Our target was a helix-turn-helix transcriptional regulator from Bacillales.

Its sequence was: MSNTMDMGTNKQSRLKSFLEERGIKQKWLSEKAGITQGWLSKIVNGSEPKVMDAQKIARALGTTVDELWPLEEEGEQ

Our starting minibinder, 94 residues long, was: SLLERIFRRGARDFVDMAENGMGEKKNLPELYELFVSIALRYAGGDFDELKREVRREFRRRGFSEFLAFTFLNFARMYRREAARERAEEERRAQ

Modelled complex:
Amino acid sequence: MSNTMDMGTNKQSRLKSFLEERGIKQKWLSEKAGITQGWLSKIVNGSEPKVMDAQKIARALGTTVDELWPLEEEGEQ
Amino acid sequence: SLLERIFRRGARDFVDMAENGMGEKKNLPELYELFVSIALRYAGGDFDELKREVRREFRRRGFSEFLAFTFLNFARMYRREAARERAEEERRAQ
Repeated sequence: MSNTMDMGTNKQSRLKSFLEERGIKQKWLSEKAGITQGWLSKIVNGSEPKVMDAQKIARALGTTVDELWPLEEEGEQ
Repeated sequence: SLLERIFRRGARDFVDMAENGMGEKKNLPELYELFVSIALRYAGGDFDELKREVRREFRRRGFSEFLAFTFLNFARMYRREAARERAEEERRAQ
């Protein structure tokens, strides 16, 4: 049985699934968080955000950094 | 009041996300008023009571569970902000 803790390189990022499940437009999020669409796209696809950008994204979405980027937690993708 | 200002800001942010982030096109004034009224009613209470009320009201009105989850996320965030602002106000009064 394979180890379910073997996550990808994005440190168990849940941002992409969060947006997809809710149908949230990246353009709207980039404007609300005050970050560029290009940088947001990279973050959504696995780039590690800077702390301030992570905080801006979480606040815009009404959630927490821990919900979007959990520490060493089991991720479902 | 301080709480009312904070929760009206939360309502605006929630409705903006619902409308412009999630594509909700109906019920926007209703969503705004629900946020303000429920957040204020449960401001000093147990968050689990707020959760139950929101889930019941959203189910009754046929709103999606994702809108309910979003509502609850914003309510939790702005309850925390309200607590912080109240503590700061107390320090200034001393």

Every structure and every effect on binding described here was computed, and none was measured.

The first mutant was M17L+L72I, and with it binding was expected to increase greatly over the starting design. In the binder's helix 1, M17 had rested against the target's I24, W28 and L61, and leucine kept those partners. Position 72, in helix 4, made no lasting target contact before or after. The binder's M22 also reached target I24, while its E81 lost a salt bridge to target R59. Perhaps the less flexible leucine suited this hydrophobic patch, although neither change was tested alone. Both went forward into the baseline, our best design so far.

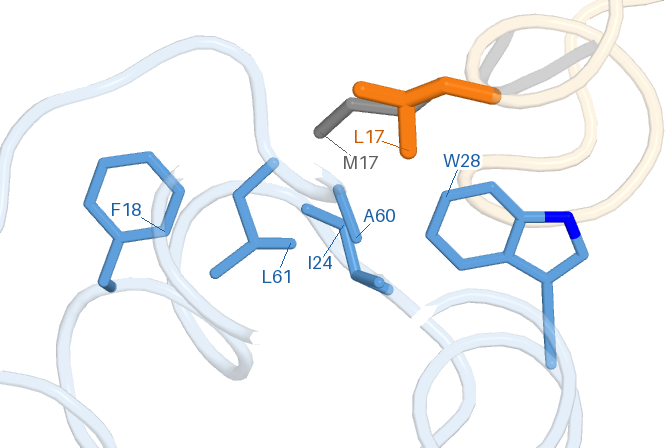
M17L is shown with target F18, I24, W28, A60 and L61, with the old side chain gray, the new one orange and target residues blue. Only one of the repeated predictions is pictured each time, with dashes for its possible hydrogen bonds; the text counts only contacts that most of the models share.

Following G23N, the complex showed impaired predicted binding relative to that baseline. G23, in a binder loop, had only grazed the target's K25, and asparagine found no regular partner. So small a contact explained little, though the loop may have needed glycine's backbone freedom. G23 stayed.

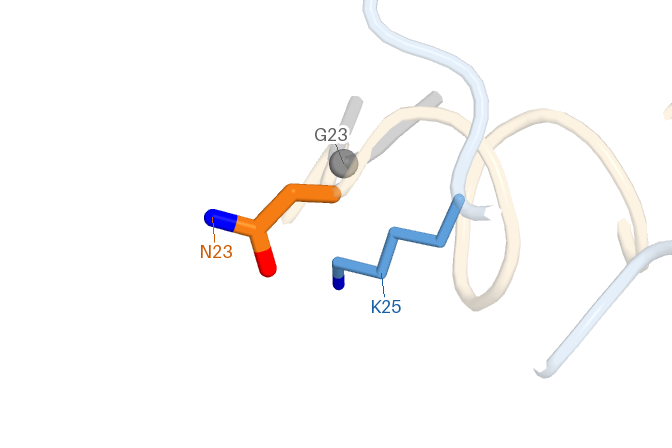
G23N is shown beside target K25.

Next came F66S, which improved predicted affinity. The phenylalanine, in binder helix 4, had lain against the target's E21 and R22, whereas serine touched only R22. A small polar group may have been a better neighbour for these charged residues than a bulky aromatic ring. S66 joined the baseline.

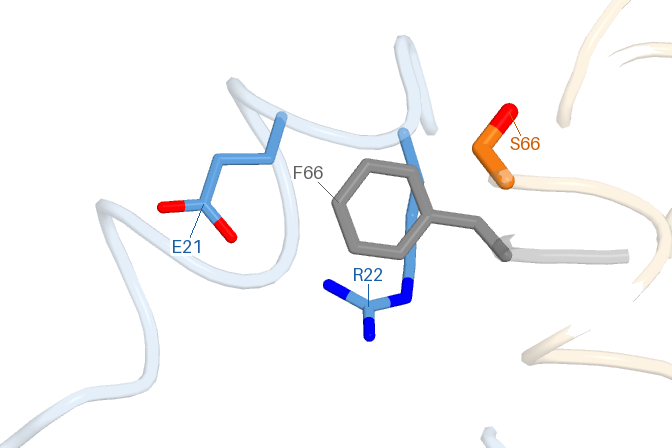
F66S is shown with target E21 and R22.

For L17V+N20Q, computed binding strength seemed far lower than for the baseline. In binder helix 1, the shorter valine kept the target's W28 but lost I24 and L61. The binder's N20 had brushed target K25 and W28; glutamine now leaned on W28, while binder D16 stopped packing against that ring. Valine may have lacked the reach for the patch, but the two changes could not be separated, and neither was kept.

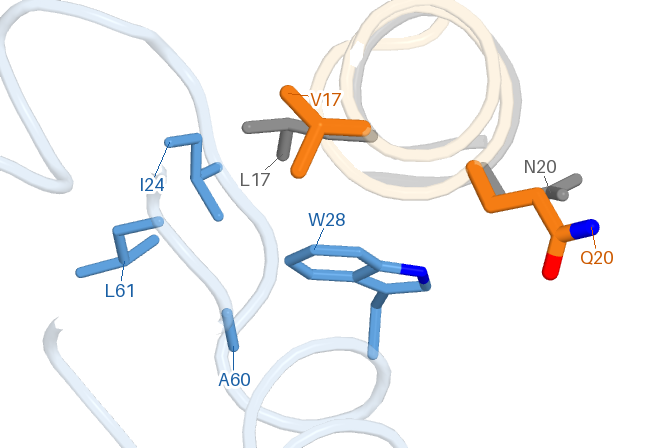
L17V+N20Q is shown with target I24, W28, A60 and L61.

That brought us to L17F+M22K, for which predicted binding worsened sharply. In the baseline, binder L17 covered the target's I24, W28 and L61, and binder M22 lay against target R22 and I24. The mutant could not be placed reliably on the target, so there were no new contacts to read. The ring might have crowded the patch, or the lysine might have been repelled by R22. Both were dropped.

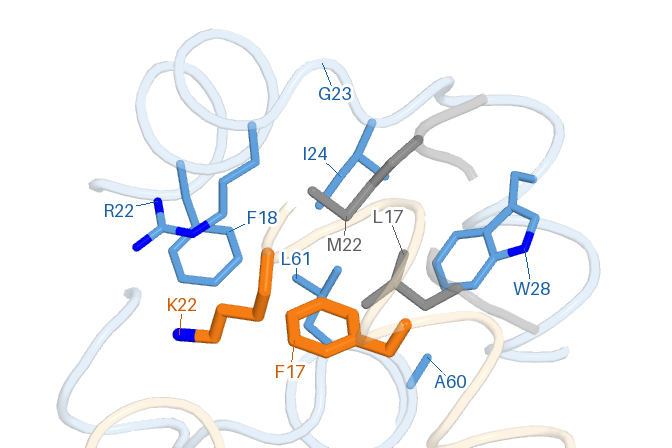
L17F+M22K is shown with target F18, R22, G23, I24, W28, A60 and L61.

The model's verdict on S66D+M77W was severely impaired binding. Both changes sat in binder helix 4. Aspartate touched the target's R22, as serine had. Methionine had spanned target R59 and G62, but tryptophan kept only G62. The binder's R84 also ceased to lie near the like charge of R59, which by itself should have helped. A rigid ring may have followed this surface less well than a flexible chain, though the aspartate could also have been responsible. The baseline stood.

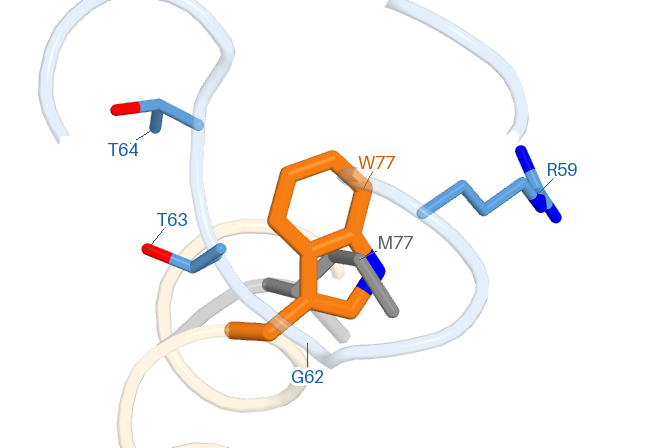
M77W is shown with target R59, G62, T63 and T64.

Once M22L+F74L was introduced, binding was expected to fall far below the baseline. The binder's M22 had contacted target R22 and I24, and its F74, in helix 4, had covered target L61 and G62. With the two leucines, no dependable arrangement of the complex emerged. Staying hydrophobic was apparently not enough at one or both positions, and we kept neither change.

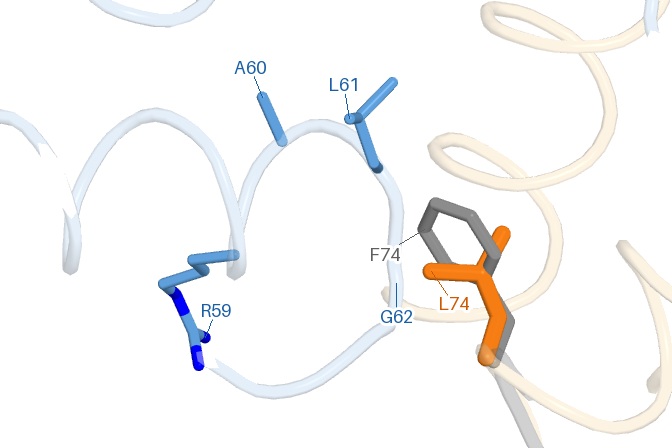
F74L is shown with target R59, A60, L61 and G62, with the mutant laid onto the earlier design's pose.

Following T70N, the modelled complex showed weaker binding. Threonine, in binder helix 4, had only skimmed the target's R22. Asparagine settled against it more fully, but the binder's M22 came away from target R22 and I24, and its D16 no longer packed against target W28. The local gain may have been too small to offset the losses. T70 remained in the baseline.

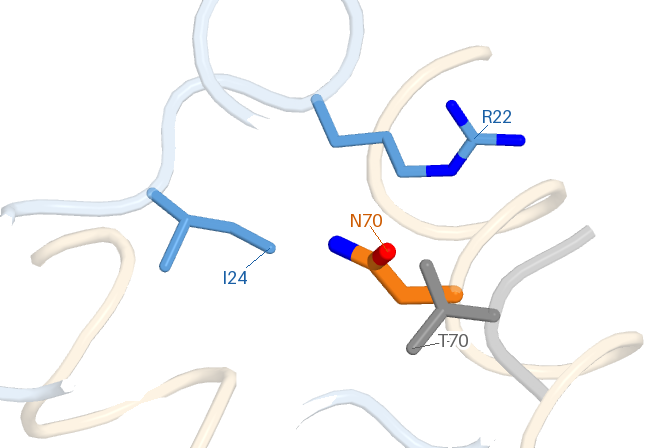
T70N is shown with target R22 and I24.

As for D16M, it greatly weakened predicted affinity. This aspartate in binder helix 1 had sat against the target's W28 and formed a salt bridge with its K32. With methionine, the binder's placement became uncertain. A neutral side chain could not pair with lysine's positive charge, which was a plausible reason for the loss. D16 was retained.

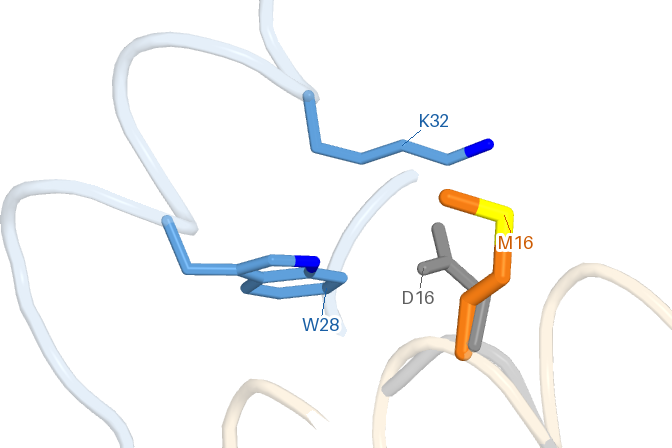
D16M is shown with target W28 and K32.

Predicted binding strength for L17Q+S66G looked much lower than for the baseline. Glutamine still met the target's I24 and W28 but lost L61. Glycine made only glancing contact with target E21 and R22, while the binder's F69 came to rest on R22. A polar amide may have been unwelcome in the hydrophobic patch, and glycine may have loosened helix 4. Either could have contributed, and both were discarded.

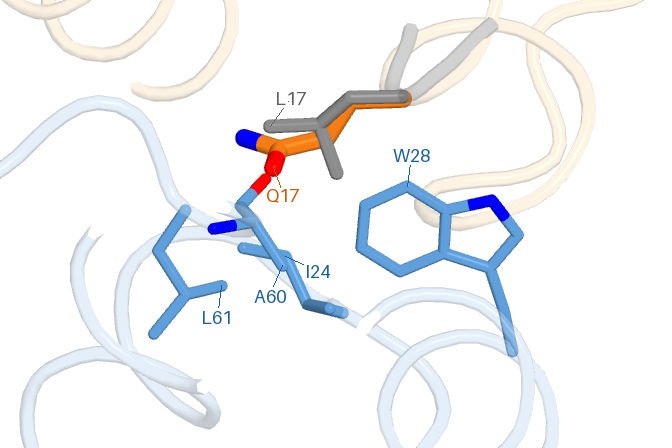
L17Q is shown with target I24, W28, A60 and L61.

Then it was the turn of L17F alone, and computed binding worsened greatly. Leucine's contacts with the target's I24, W28 and L61 gave way to a complex too uncertain to interpret. This change was therefore harmful even without M22K, probably because the ring was too large or too rigid for the space. L17 stayed.

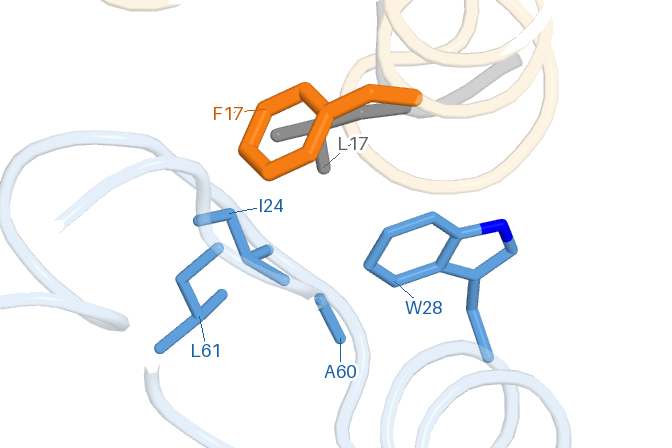
L17F is shown with target I24, W28, A60 and L61.

For F74I, the model returned heavily impaired binding. The binder's phenylalanine had lain over target L61 and G62, and with isoleucine no clear binding position was found. Glycine's lack of a side chain leaves backbone exposed, and a flat ring may have covered it better than a branched aliphatic group. The baseline kept F74.

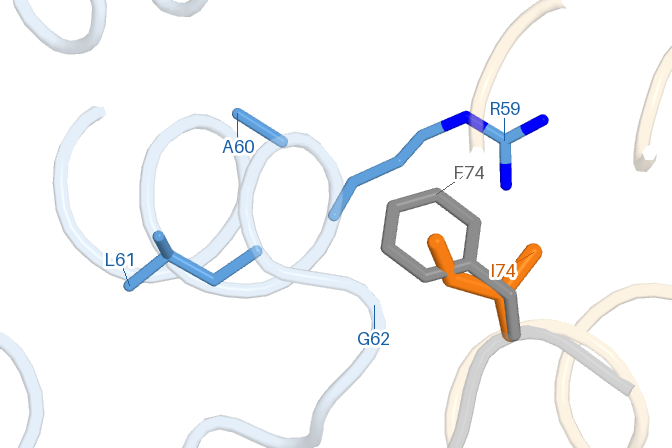
F74I is shown with target R59, A60, L61 and G62, with the mutant superimposed on the earlier design's pose.

With N20S in place, binding was expected to decrease steeply from the baseline. The binder's asparagine had touched target K25 and W28 only lightly. Serine sat against W28, and binder D16 lost its packing on that ring. These modest shifts did not explain so large a drop. N20 was kept.

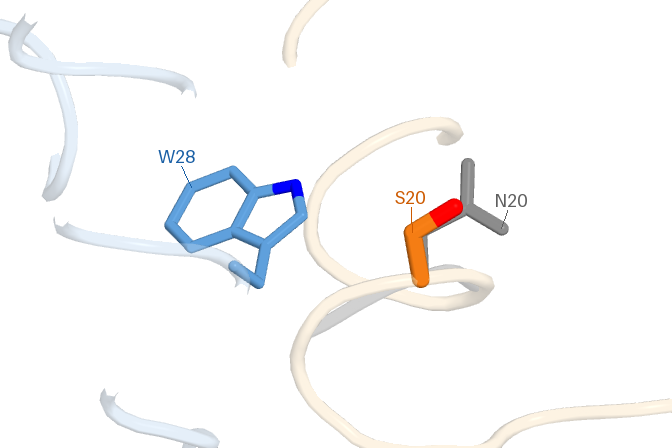
N20S is shown beside target W28.

Following T70Q, the complex showed improved predicted binding. Where threonine had hardly reached the target's R22, glutamine lay against target F18 and R22 and formed hydrogen bonds with R22 and the backbone of target L61. The binder's N73 also gained contact with target G62. Asparagine had offered the same amide, so glutamine's extra methylene probably supplied the necessary reach. Binder D16 again lost its packing on target W28, suggesting that this loss alone had not decided earlier outcomes. Q70 entered the baseline.

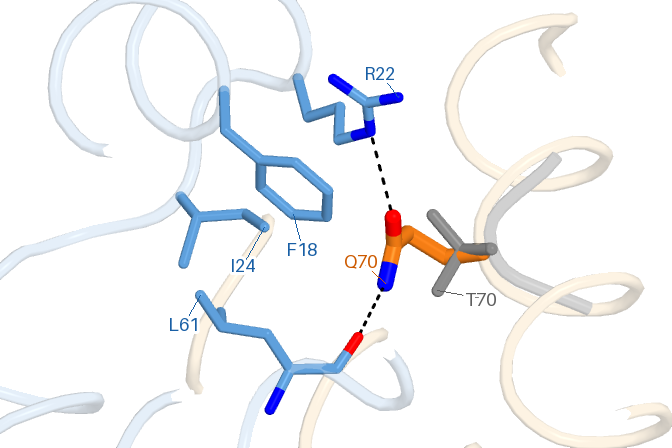
T70Q is shown with target F18, R22, I24 and L61.

The next mutant, M22Y, weakened predicted affinity by a wide margin. The binder's methionine had lain across target R22 and I24, whereas tyrosine left the position of the binder unresolved. A stiff, bulky ring may have been unable to fit where a slender chain had. M22 remained.

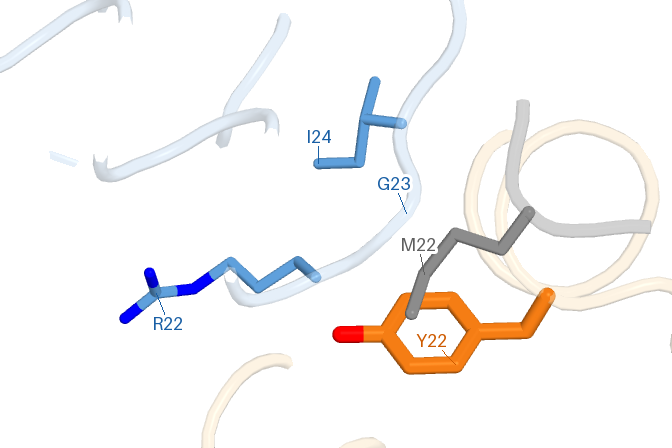
M22Y is shown with target R22, G23 and I24.

Modelled binding strength for F74R appeared far below that of the baseline. The binder lost the ring that had covered target L61 and G62, and no trustworthy complex was obtained. Burying a charge against leucine, with the target's positive R59 nearby, was likely costly. The change was not kept.

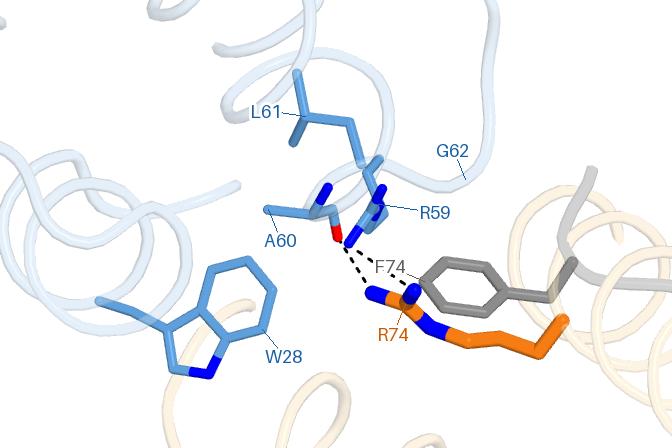
F74R is shown with target W28, R59, A60, L61 and G62.

When it came to L17V+G21Y, predicted binding worsened drastically. In this baseline, binder L17 touched target I24 and W28, and binder G21, also in helix 1, made a backbone-to-backbone hydrogen bond with target K25. The mutant had no reliable placement. Tyrosine may have blocked that close approach of the backbones, and valine may have underfilled the patch, but neither was tested alone. Both were set aside.

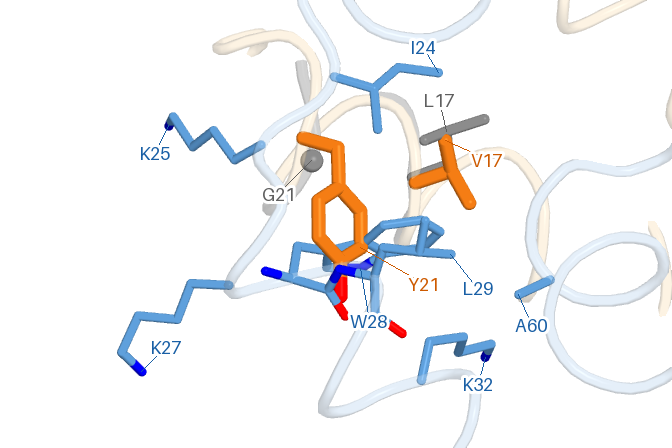
L17V+G21Y is shown with target I24, K25, K27, W28, L29, K32 and A60, with the mutant laid onto the earlier design's pose.

The best design overall thus carried M17L+F66S+T70Q+L72I. It was predicted to bind far better than the starting design, and its interface was modelled with confidence.

Its sequence was: SLLERIFRRGARDFVDLAENGMGEKKNLPELYELFVSIALRYAGGDFDELKREVRREFRRRGFSESLAFQFINFARMYRREAARERAEEERRAQ

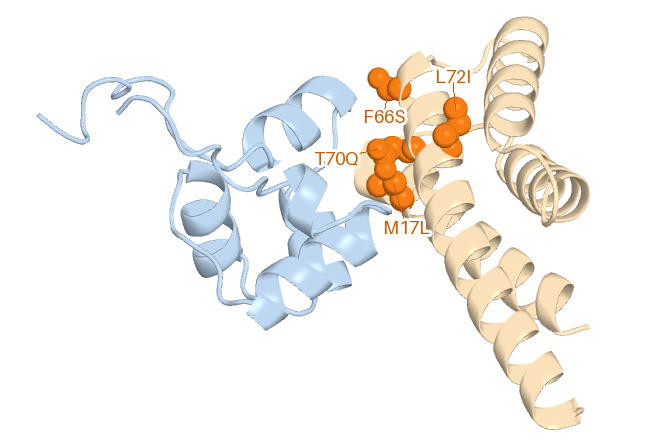
The whole final complex is shown with the target pale blue, the binder pale orange and the side chains that differ from the start as orange spheres.

So what did this target want from a binder? On binder helix 1, the predictions favored leucine at 17 against target I24 and W28, and flexible methionine at 22 across target R22 and I24. They favored an acid at 16, which in the final design hydrogen-bonded to target W28 and, like binder D13, formed a salt bridge with target K32. They also supported keeping binder G21 against the backbone of target K25, along with binder N20 and G23 despite their sparse contacts.

On binder helix 4, they favored a small polar serine at 66, which ended up hydrogen-bonded to the backbone of target E21; a long amide at 70, reaching target F18, R22 and the L61 backbone; and phenylalanine at 74 over target L61 and G62. Binder N73 and M77 completed the cover of G62, with M77 also meeting target R59.

The predictions argued against aromatic rings at binder positions 17 and 22, methionine in place of the charge at 16, serine at 20, asparagine at 23 or 70, and aliphatic or charged replacements at 74. Smaller or polar residues at 17 and bulky ones at 21 or 77 also fared badly, but only alongside other changes, so those warnings were less certain.